# Design review: a minibinder against an Hpt domain protein from Marinomonas

Target sequence: MTSTAKQFDYHDFKWRLGENTELMKVVVSEFLNEAYSFLEAIEDEVTAKNWNQVAPLAHKVKGASSEVSSLYLPSLAKKLELAARDELVDEVLLYKADLKKHFDALAEEMRVEFDL

Starting binder sequence: QETIEELYELFRRLLAAYNNGEISYEEFEFEARELHERMIEVLEEEEEDDEDYYALYRLFLIIMRYFEELRRRQ

Predicted complex (target, then binder):
């Protein structure tokens, strides 16, 4: 098996929540709604060229995705945050796209895992 | 002295004990409230730049809201 198919560490997430699987489903549901909202806001701020507003949104994605033991989103969100802080437009566009792609994959995996 | 990570680990153990039936809801709620107060004290004394640092505190709050809603429905 390869780690590239997995988007989050299910067992670490379960351990964090005291092995309570109903709680896992609740937390995932809230994460998906919240992260989607942050990603939409990032799209809007990039379109408006408000780089100083992109960084704090990326920071929030990093925190939220860490809560659910995401394997890839925290580092991608950090890269986006730093690129936005430095107003490196090409990197902002690259990491925004990568972040969205990995979020979509994570969301699909979580929806299947938790029957959402 | 205490960190959010250490306090969350205590909470995780408390949560597991409740899930296993080792403590009552009343015991769980009381101890969780004590941990919450200690987390607030830590957060008031810590630098606040790192969102990862606050992620565990936010998770604690989400979990406590879940149990409050469950109790309200009973």
């Amino acid at each position: 098996m390869t780690s590239t198919a997995k988007q989050f560490d299910y067992h670490d997430f379960k351990w964090r929540l005291g092995e309570n699987t109903e709680l896992m489903k609740v937390v995932v549901s809230e994460f998906l709604n919240e992260a989607y909202s942050f990603l939409e806001a990032i799209e809007d701020e990039v379109t408006a060229k408000n780089w100083n507003q992109v960084a704090p949104l990326a920071h929030k994605v990093k925190g939220a995705s860490s809560e659910v033991s995401s394997l890839y989103l925290p580092s991608l969100a950090k890269k986006l945050e730093l690129a936005a802080r430095d107003e490196l437009v090409d990197e902002v566009l690259l990491y925004k796209a990568d972040l969205k792609k990995h979020f979509d994959a994570l969301a699909e995996e979580m929806r299947v895992e938790f029957d959402l | 002295q205490e960190t959010i990570e250490e306090l969350y680990e205590l909470f995780r153990r408390l949560l597991a004990a409740y899930n296993n039936g080792e403590i009552s809801y009343e015991e769980f709620e009381f101890e969780a409230r004590e941990l919450h107060e200690r987390m607030i004290e830590v957060l008031e004394e810590e630098e606040e730049d790192d969102e990862d640092y606050y992620a565990l505190y936010r998770l604690f709050l989400i979990i406590m809201r879940y149990f409050e809603e469950l109790r309200r429905r009973q």

Every structure and outcome here is a model's prediction, and none comes from an experiment.

## Round 1: Leu59 to Lys

Leu59, on the binder's helix 3, rests against target Leu17 and Val27. Swapping it for Lys is predicted to disfavor binding, so the starting design remains the parent, the best design so far.

Lys59 forms a salt bridge with target Glu67 but gives up both hydrophobic partners. Binder Arg58 loses its own bridge to that glutamate, and binder Tyr8 loses its hydrogen bond to the backbone of target Arg16. The new charge pair probably cannot repay these losses.

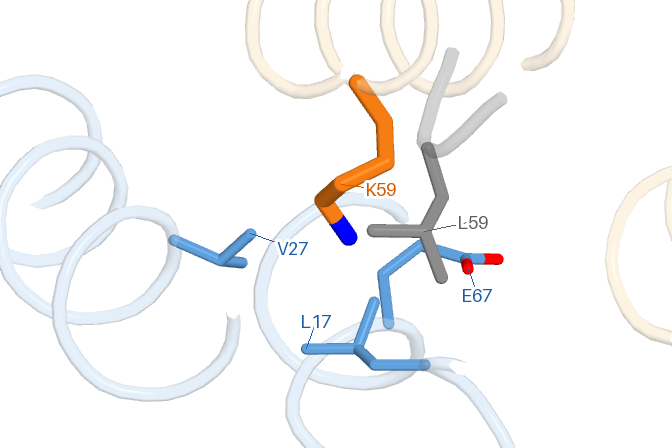
Binder Leu59 to Lys, with the old side chain in gray, the new one in orange, and target Leu17, Val27 and Glu67 in blue. Dashes in these pictures mark polar contacts in a single prediction; the description keeps to bonds found in a majority of the models.

## Round 2: Ile4 to Met, Glu29 to Ala, Glu51 to Val

Binder Ile4 on helix 1 and Glu29 on helix 2 have no lasting contact with the target, while Glu51 on helix 3 grazes target His59. The variant is predicted to be a better binder and becomes the parent.

None of the new residues holds a steady contact, and binder Arg58 loses its salt bridge to target Glu67. The contacts do not explain the gain.

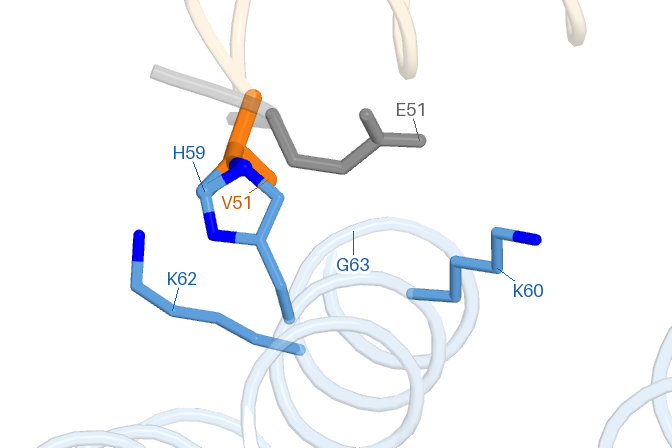
Binder Glu51 to Val, with target His59, Lys60, Lys62 and Gly63.

## Round 3: Arg12 to Tyr, Asn19 to Asp, Val51 to Phe

On helix 1, binder Arg12 lies against target Trp15 and Arg16, and binder Asn19 hydrogen-bonds to target Asn20 and the Gly18 backbone. Binder Val51 has no regular partner. The variant is expected to bind far more weakly than the parent and is set aside.

It cannot be placed reliably on the target, so its contacts are unknown. Disturbing the helix 1 contacts is a plausible cause, though no single swap can be blamed.

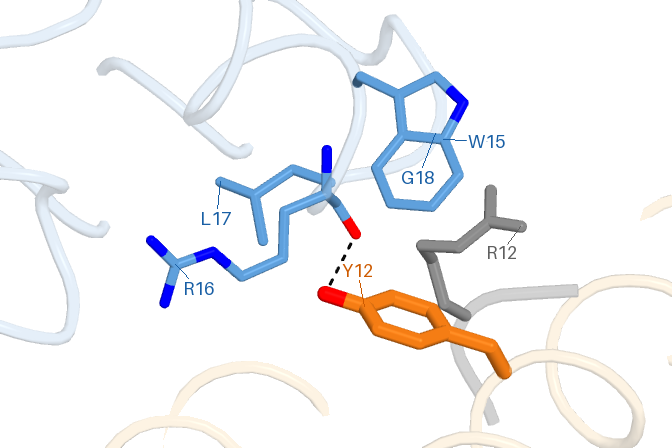
Binder Arg12 to Tyr, with target Trp15, Arg16, Leu17 and Gly18.

## Round 4: Asn19 to Gln

Binder Asn19 hydrogen-bonds to the target loop at Gly18 and Asn20. Lengthening it to Gln is a predicted regression from the parent, which keeps Asn.

Gln19 still bonds to target Asn20 but misses the Gly18 backbone. Binder Leu15 also loses target Leu17, Gly18 and Leu23, although helix 3 gains some packing. The longer amide may nudge helix 1 away from the loop.

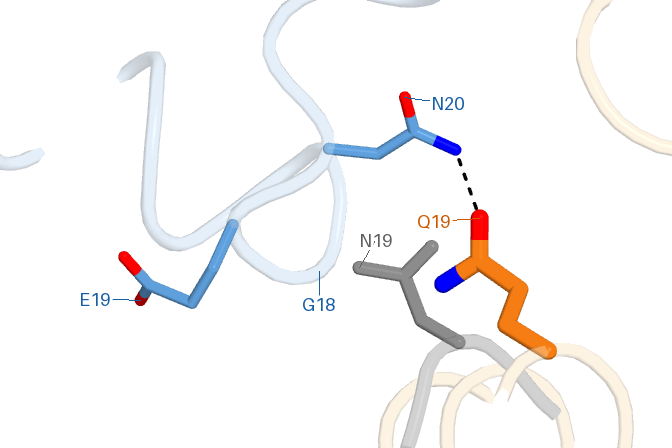
Binder Asn19 to Gln, with target Gly18, Glu19 and Asn20.

## Round 5: Arg58 to Asn

Binder Arg58, on helix 3, forms a salt bridge with target Glu34. Introducing Asn lowers the predicted affinity, and the parent stands.

Asn58 touches and hydrogen-bonds to target Glu67, but the bridge is gone. A short neutral amide seems a poor trade for a positive charge beside this acidic patch.

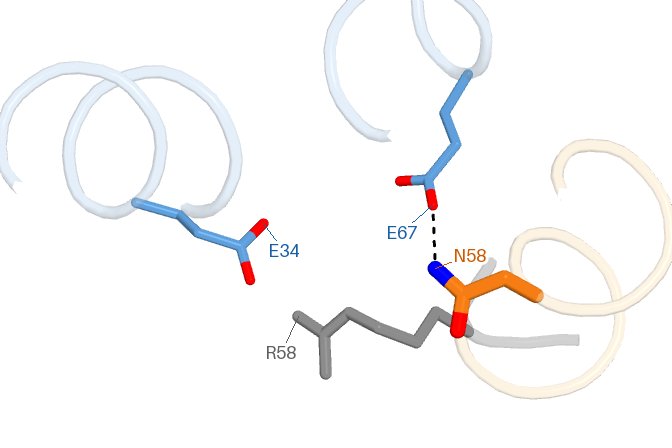
Binder Arg58 to Asn, with target Glu34 and Glu67.

## Round 6: Arg12 to Met, Val51 to Leu, Ala55 to Lys

Binder Arg12 leans on target Trp15 and Arg16, binder Val51 has no steady contact, and binder Ala55 on helix 3 sits against target Gly63 and Glu67. Together the swaps strongly disfavor binding in the model and are dropped.

No dependable bound arrangement emerges. Lys may be too large for the space alanine fills, and Met removes a charge from helix 1, but these effects cannot be separated here.

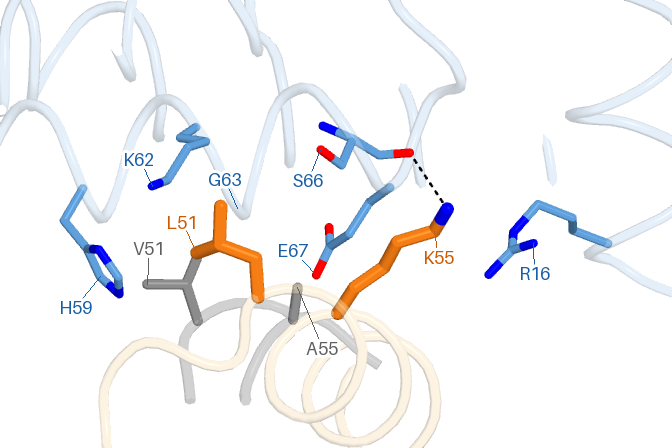
Binder Ala55 to Lys and Val51 to Leu, with target Arg16, His59, Lys62, Gly63, Ser66 and Glu67.

## Round 7: Asp52 to Lys, Arg58 to Asn, Ile62 to Arg

Along the binder's helix 3, Asp52 brushes target Lys62, Arg58 pairs with target Glu34, and Ile62 rests on target Glu30. The model rates this variant a better binder, and all three swaps pass into the parent.

Arg62 lies against target Val27 and Glu30 and forms salt bridges with target Glu30, Glu34 and Glu67. Asn58 only skims target Glu67, and Lys52 has no steady partner. Elsewhere, binder Ala55 trades target Gly63 for Ser66, binder Leu56 gains target Arg16, and binder Ala16 and Asn19 loosen from target Gly18. Arg62 plausibly takes over the acidic patch, making Arg58 dispensable, although its contribution is not isolated.

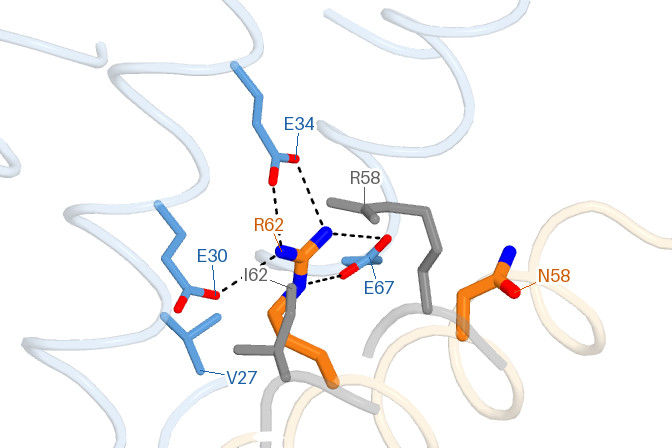
Binder Ile62 to Arg and Arg58 to Asn, with target Val27, Glu30, Glu34 and Glu67.

## Round 8: Arg12 to Phe, Leu56 to Tyr, Arg62 to Lys

In the parent, Arg12 touches target Trp15, Leu56 touches target Arg16, and Arg62 bridges the target's acidic patch. The variant is expected to show much weaker binding and is not kept.

Its position on the target is unresolved. Lys retains the charge but lacks arginine's broad guanidinium group, which can engage several carboxylates at once. Either new aromatic ring could also be responsible.

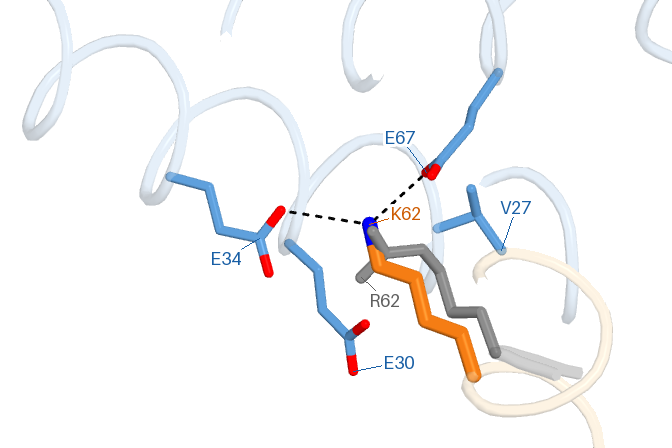
Binder Arg62 to Lys, with target Val27, Glu30, Glu34 and Glu67.

## Round 9: Glu9 to Ile, Arg12 to Tyr, Phe67 to Leu

Binder Glu9 and Arg12 both contact target Trp15, while binder Phe67 on helix 3 lightly meets target Asn20 and Leu23. The computed result is a large regression, leaving the parent unchanged.

The model settles on no trustworthy complex. Every variant replacing Arg12 has ended this way, which suggests that the arginine matters, but each carries other swaps too.

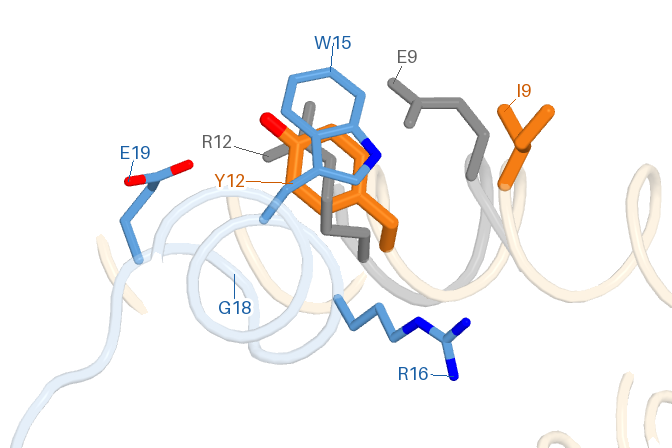
Binder Arg12 to Tyr and Glu9 to Ile, with target Trp15, Arg16, Gly18 and Glu19.

## Round 10: Ala55 to Gly

Binder Ala55 fits against target Ser66 and Glu67. Introducing Gly leaves the predicted affinity about the same, and the parent keeps Ala.

Gly55 makes only glancing contact with target Arg16, Ser66 and Glu67, while binder Leu59 picks up packing against that glutamate. The methyl group apparently contributes little, or the leucine makes up for it.

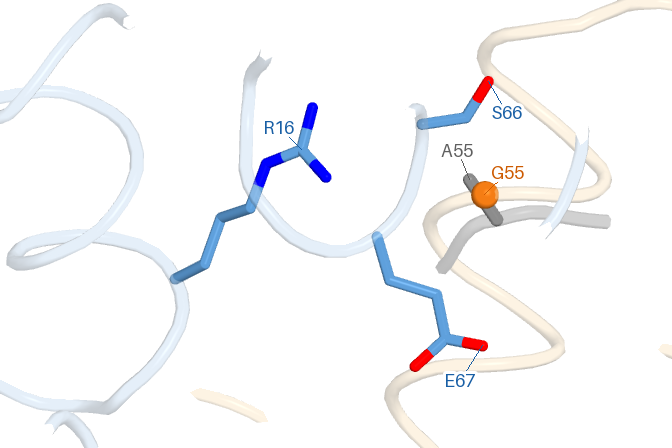
Binder Ala55 to Gly, with target Arg16, Ser66 and Glu67.

## Round 11: Ala55 to Lys

The same binder alanine, beside target Ser66 and Glu67, now becomes Lys. This swap is predicted to disfavor binding heavily and is discarded.

Lys55 still touches target Ser66 but brings its positive charge near target Arg16, and binder Leu59 loses target Val27. Repulsion and crowding are the likely causes, consistent with the tolerance for Gly. This swap alone may have been enough to cause the result in round 6.

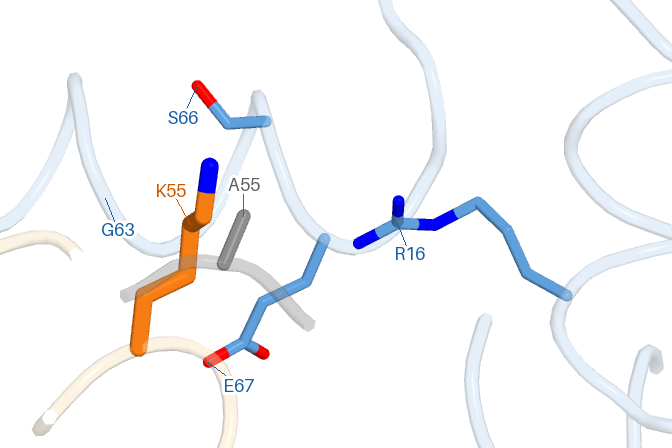
Binder Ala55 to Lys, with target Arg16, Gly63, Ser66 and Glu67.

## Round 12: Phe67 to Ser

Binder Phe67 has only marginal contact with target Asn20 and Leu23. The Ser variant is modelled as a far worse binder, so Phe stays.

Ser67 makes no lasting contact, and the rest of the interface is unchanged, so the contacts do not account for so large a drop. The ring may support the binder's own helical packing.

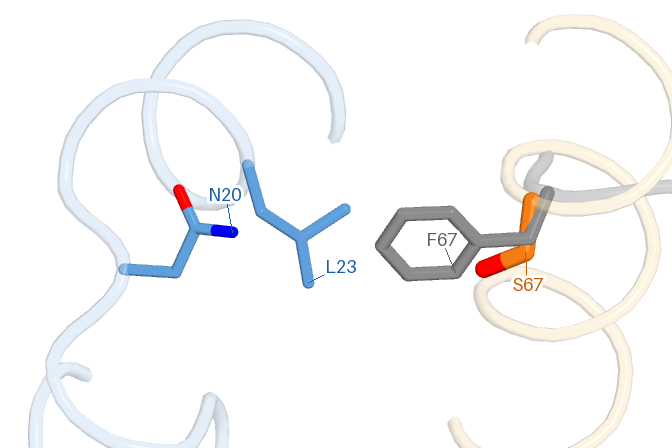
Binder Phe67 to Ser, with target Asn20 and Leu23.

## Round 13: Leu59 to Arg

Binder Leu59 nestles among target Arg16, Leu17 and Val27. The Arg variant is expected to bind much more weakly than the parent and goes no further.

There is no reliable complex to inspect. As with Lys in round 1, a long charged side chain probably suits this largely hydrophobic spot poorly, and target Arg16 may repel it.

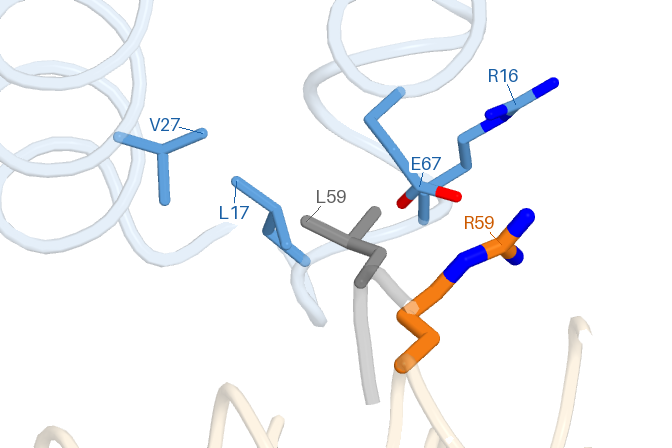
Binder Leu59 to Arg, with target Arg16, Leu17, Val27 and Glu67.

## Round 14: Arg62 to Tyr, Tyr66 to Glu, Phe67 to Met

Binder Arg62 pairs with the target's glutamates, binder Tyr66 covers target Leu23 and Val26, and binder Phe67 grazes target Asn20 and Leu23. The prediction is a steep regression, and the parent is retained.

The variant's placement is too uncertain to assign contacts. It removes a positive charge from the acidic patch and puts a carboxylate where a ring met hydrophobic residues. Both could hurt, as could the loss of Phe67.

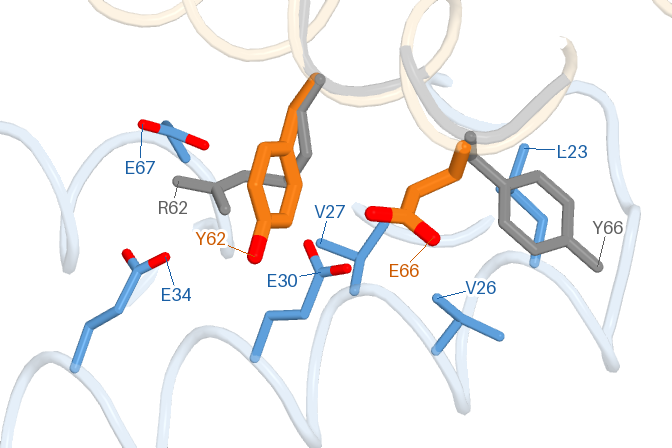
Binder Arg62 to Tyr and Tyr66 to Glu, laid onto the parent's pose, with target Leu23, Val26, Val27, Glu30, Glu34 and Glu67.

## Round 15: Ala16 to Val

Binder Ala16, on helix 1, only just reaches target Gly18. Introducing Val raises the predicted affinity, and this variant becomes the parent.

Val16 sits against target Gly18, although binder Leu59 loses target Val27. Glycine leaves the loop backbone exposed, and the branched side chain probably fills the space above it better.

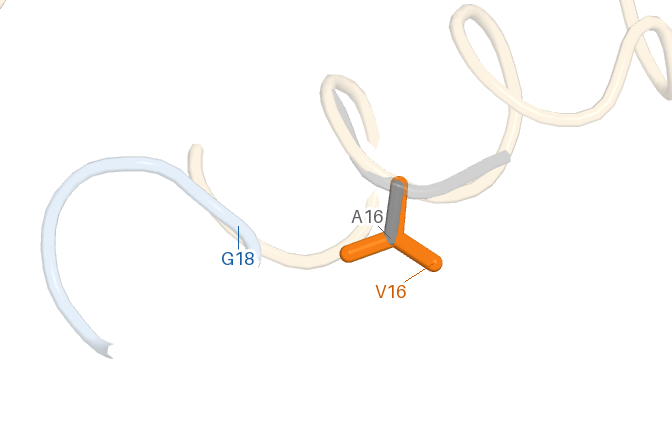
Binder Ala16 to Val, with target Gly18.

## Round 16: Glu9 to Ala

Binder Glu9, on helix 1, lies against target Trp15. The swap to Ala is predicted to favor binding and is carried forward.

Ala9 keeps the tryptophan contact. Binder Arg12 gains a hydrogen bond to the backbone of target Trp15 and a salt bridge with target Glu19, and binder Ala55 gains packing against target Glu67. Glu9 sits about a helical turn from Arg12 and may compete for its charge, so removing it could free the arginine for the target.

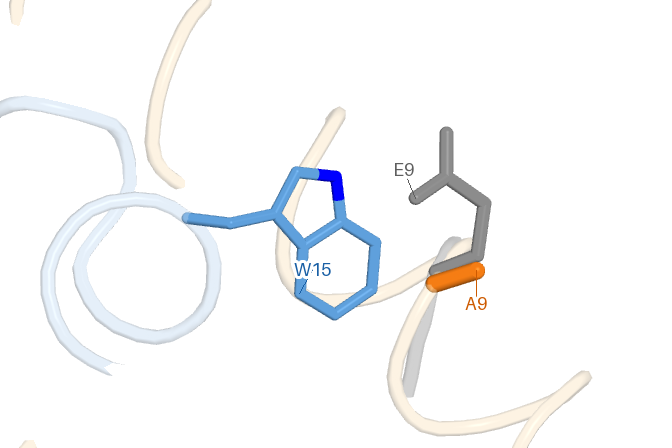
Binder Glu9 to Ala, with target Trp15.

## The resulting design

The round 16 variant is the best overall, predicted to bind far better than the start and with a confidently modelled interface. It carries Ile4 to Met, Glu9 to Ala, Ala16 to Val, Glu29 to Ala, Glu51 to Val, Asp52 to Lys, Arg58 to Asn and Ile62 to Arg.

Final binder sequence: QETMEELYALFRRLLVAYNNGEISYEEFAFEARELHERMIEVLEEEEEDDVKYYALYNLFLRIMRYFEELRRRQ

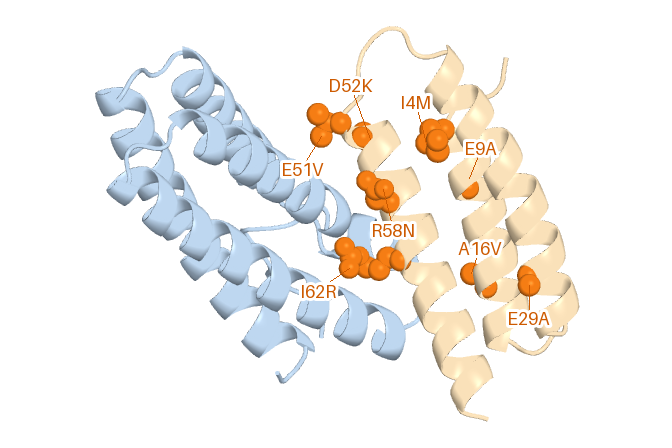
The whole final complex, with the target in pale blue, the binder in pale orange and side chains that differ from the start as orange spheres.

## What this target wants from a binder

On binder helix 1, the predictions favor a close fit to the target stretch from Trp15 to Asn20. That means Ala over Glu at position 9, Val over Ala at 16, and Asn over Gln at 19. Arg at 12 engages target Trp15 and Glu19, though it is never swapped alone. Binder Tyr8 bonds to the backbone of target Arg16, and binder Leu15 meets target Leu17 and Leu23; neither is varied.

On helix 3, they favor hydrophobic side chains over the target's Leu17, Leu23 and Val26, supplied by binder Leu59 and the unvaried Ile63, along with Tyr66. They also favor positive charge facing target Glu30, Glu34 and Glu67. Binder Arg62 spans that patch, and binder Arg65 adds a bridge to target Glu30. Position 55 does best small, as Ala or Gly.

The predictions argue against Lys at binder position 55, Lys or Arg at 59, and removing Arg58 without another charge to serve target Glu34. They also favor keeping binder Phe67, whose swap to Ser is costly despite its slight contact with the target.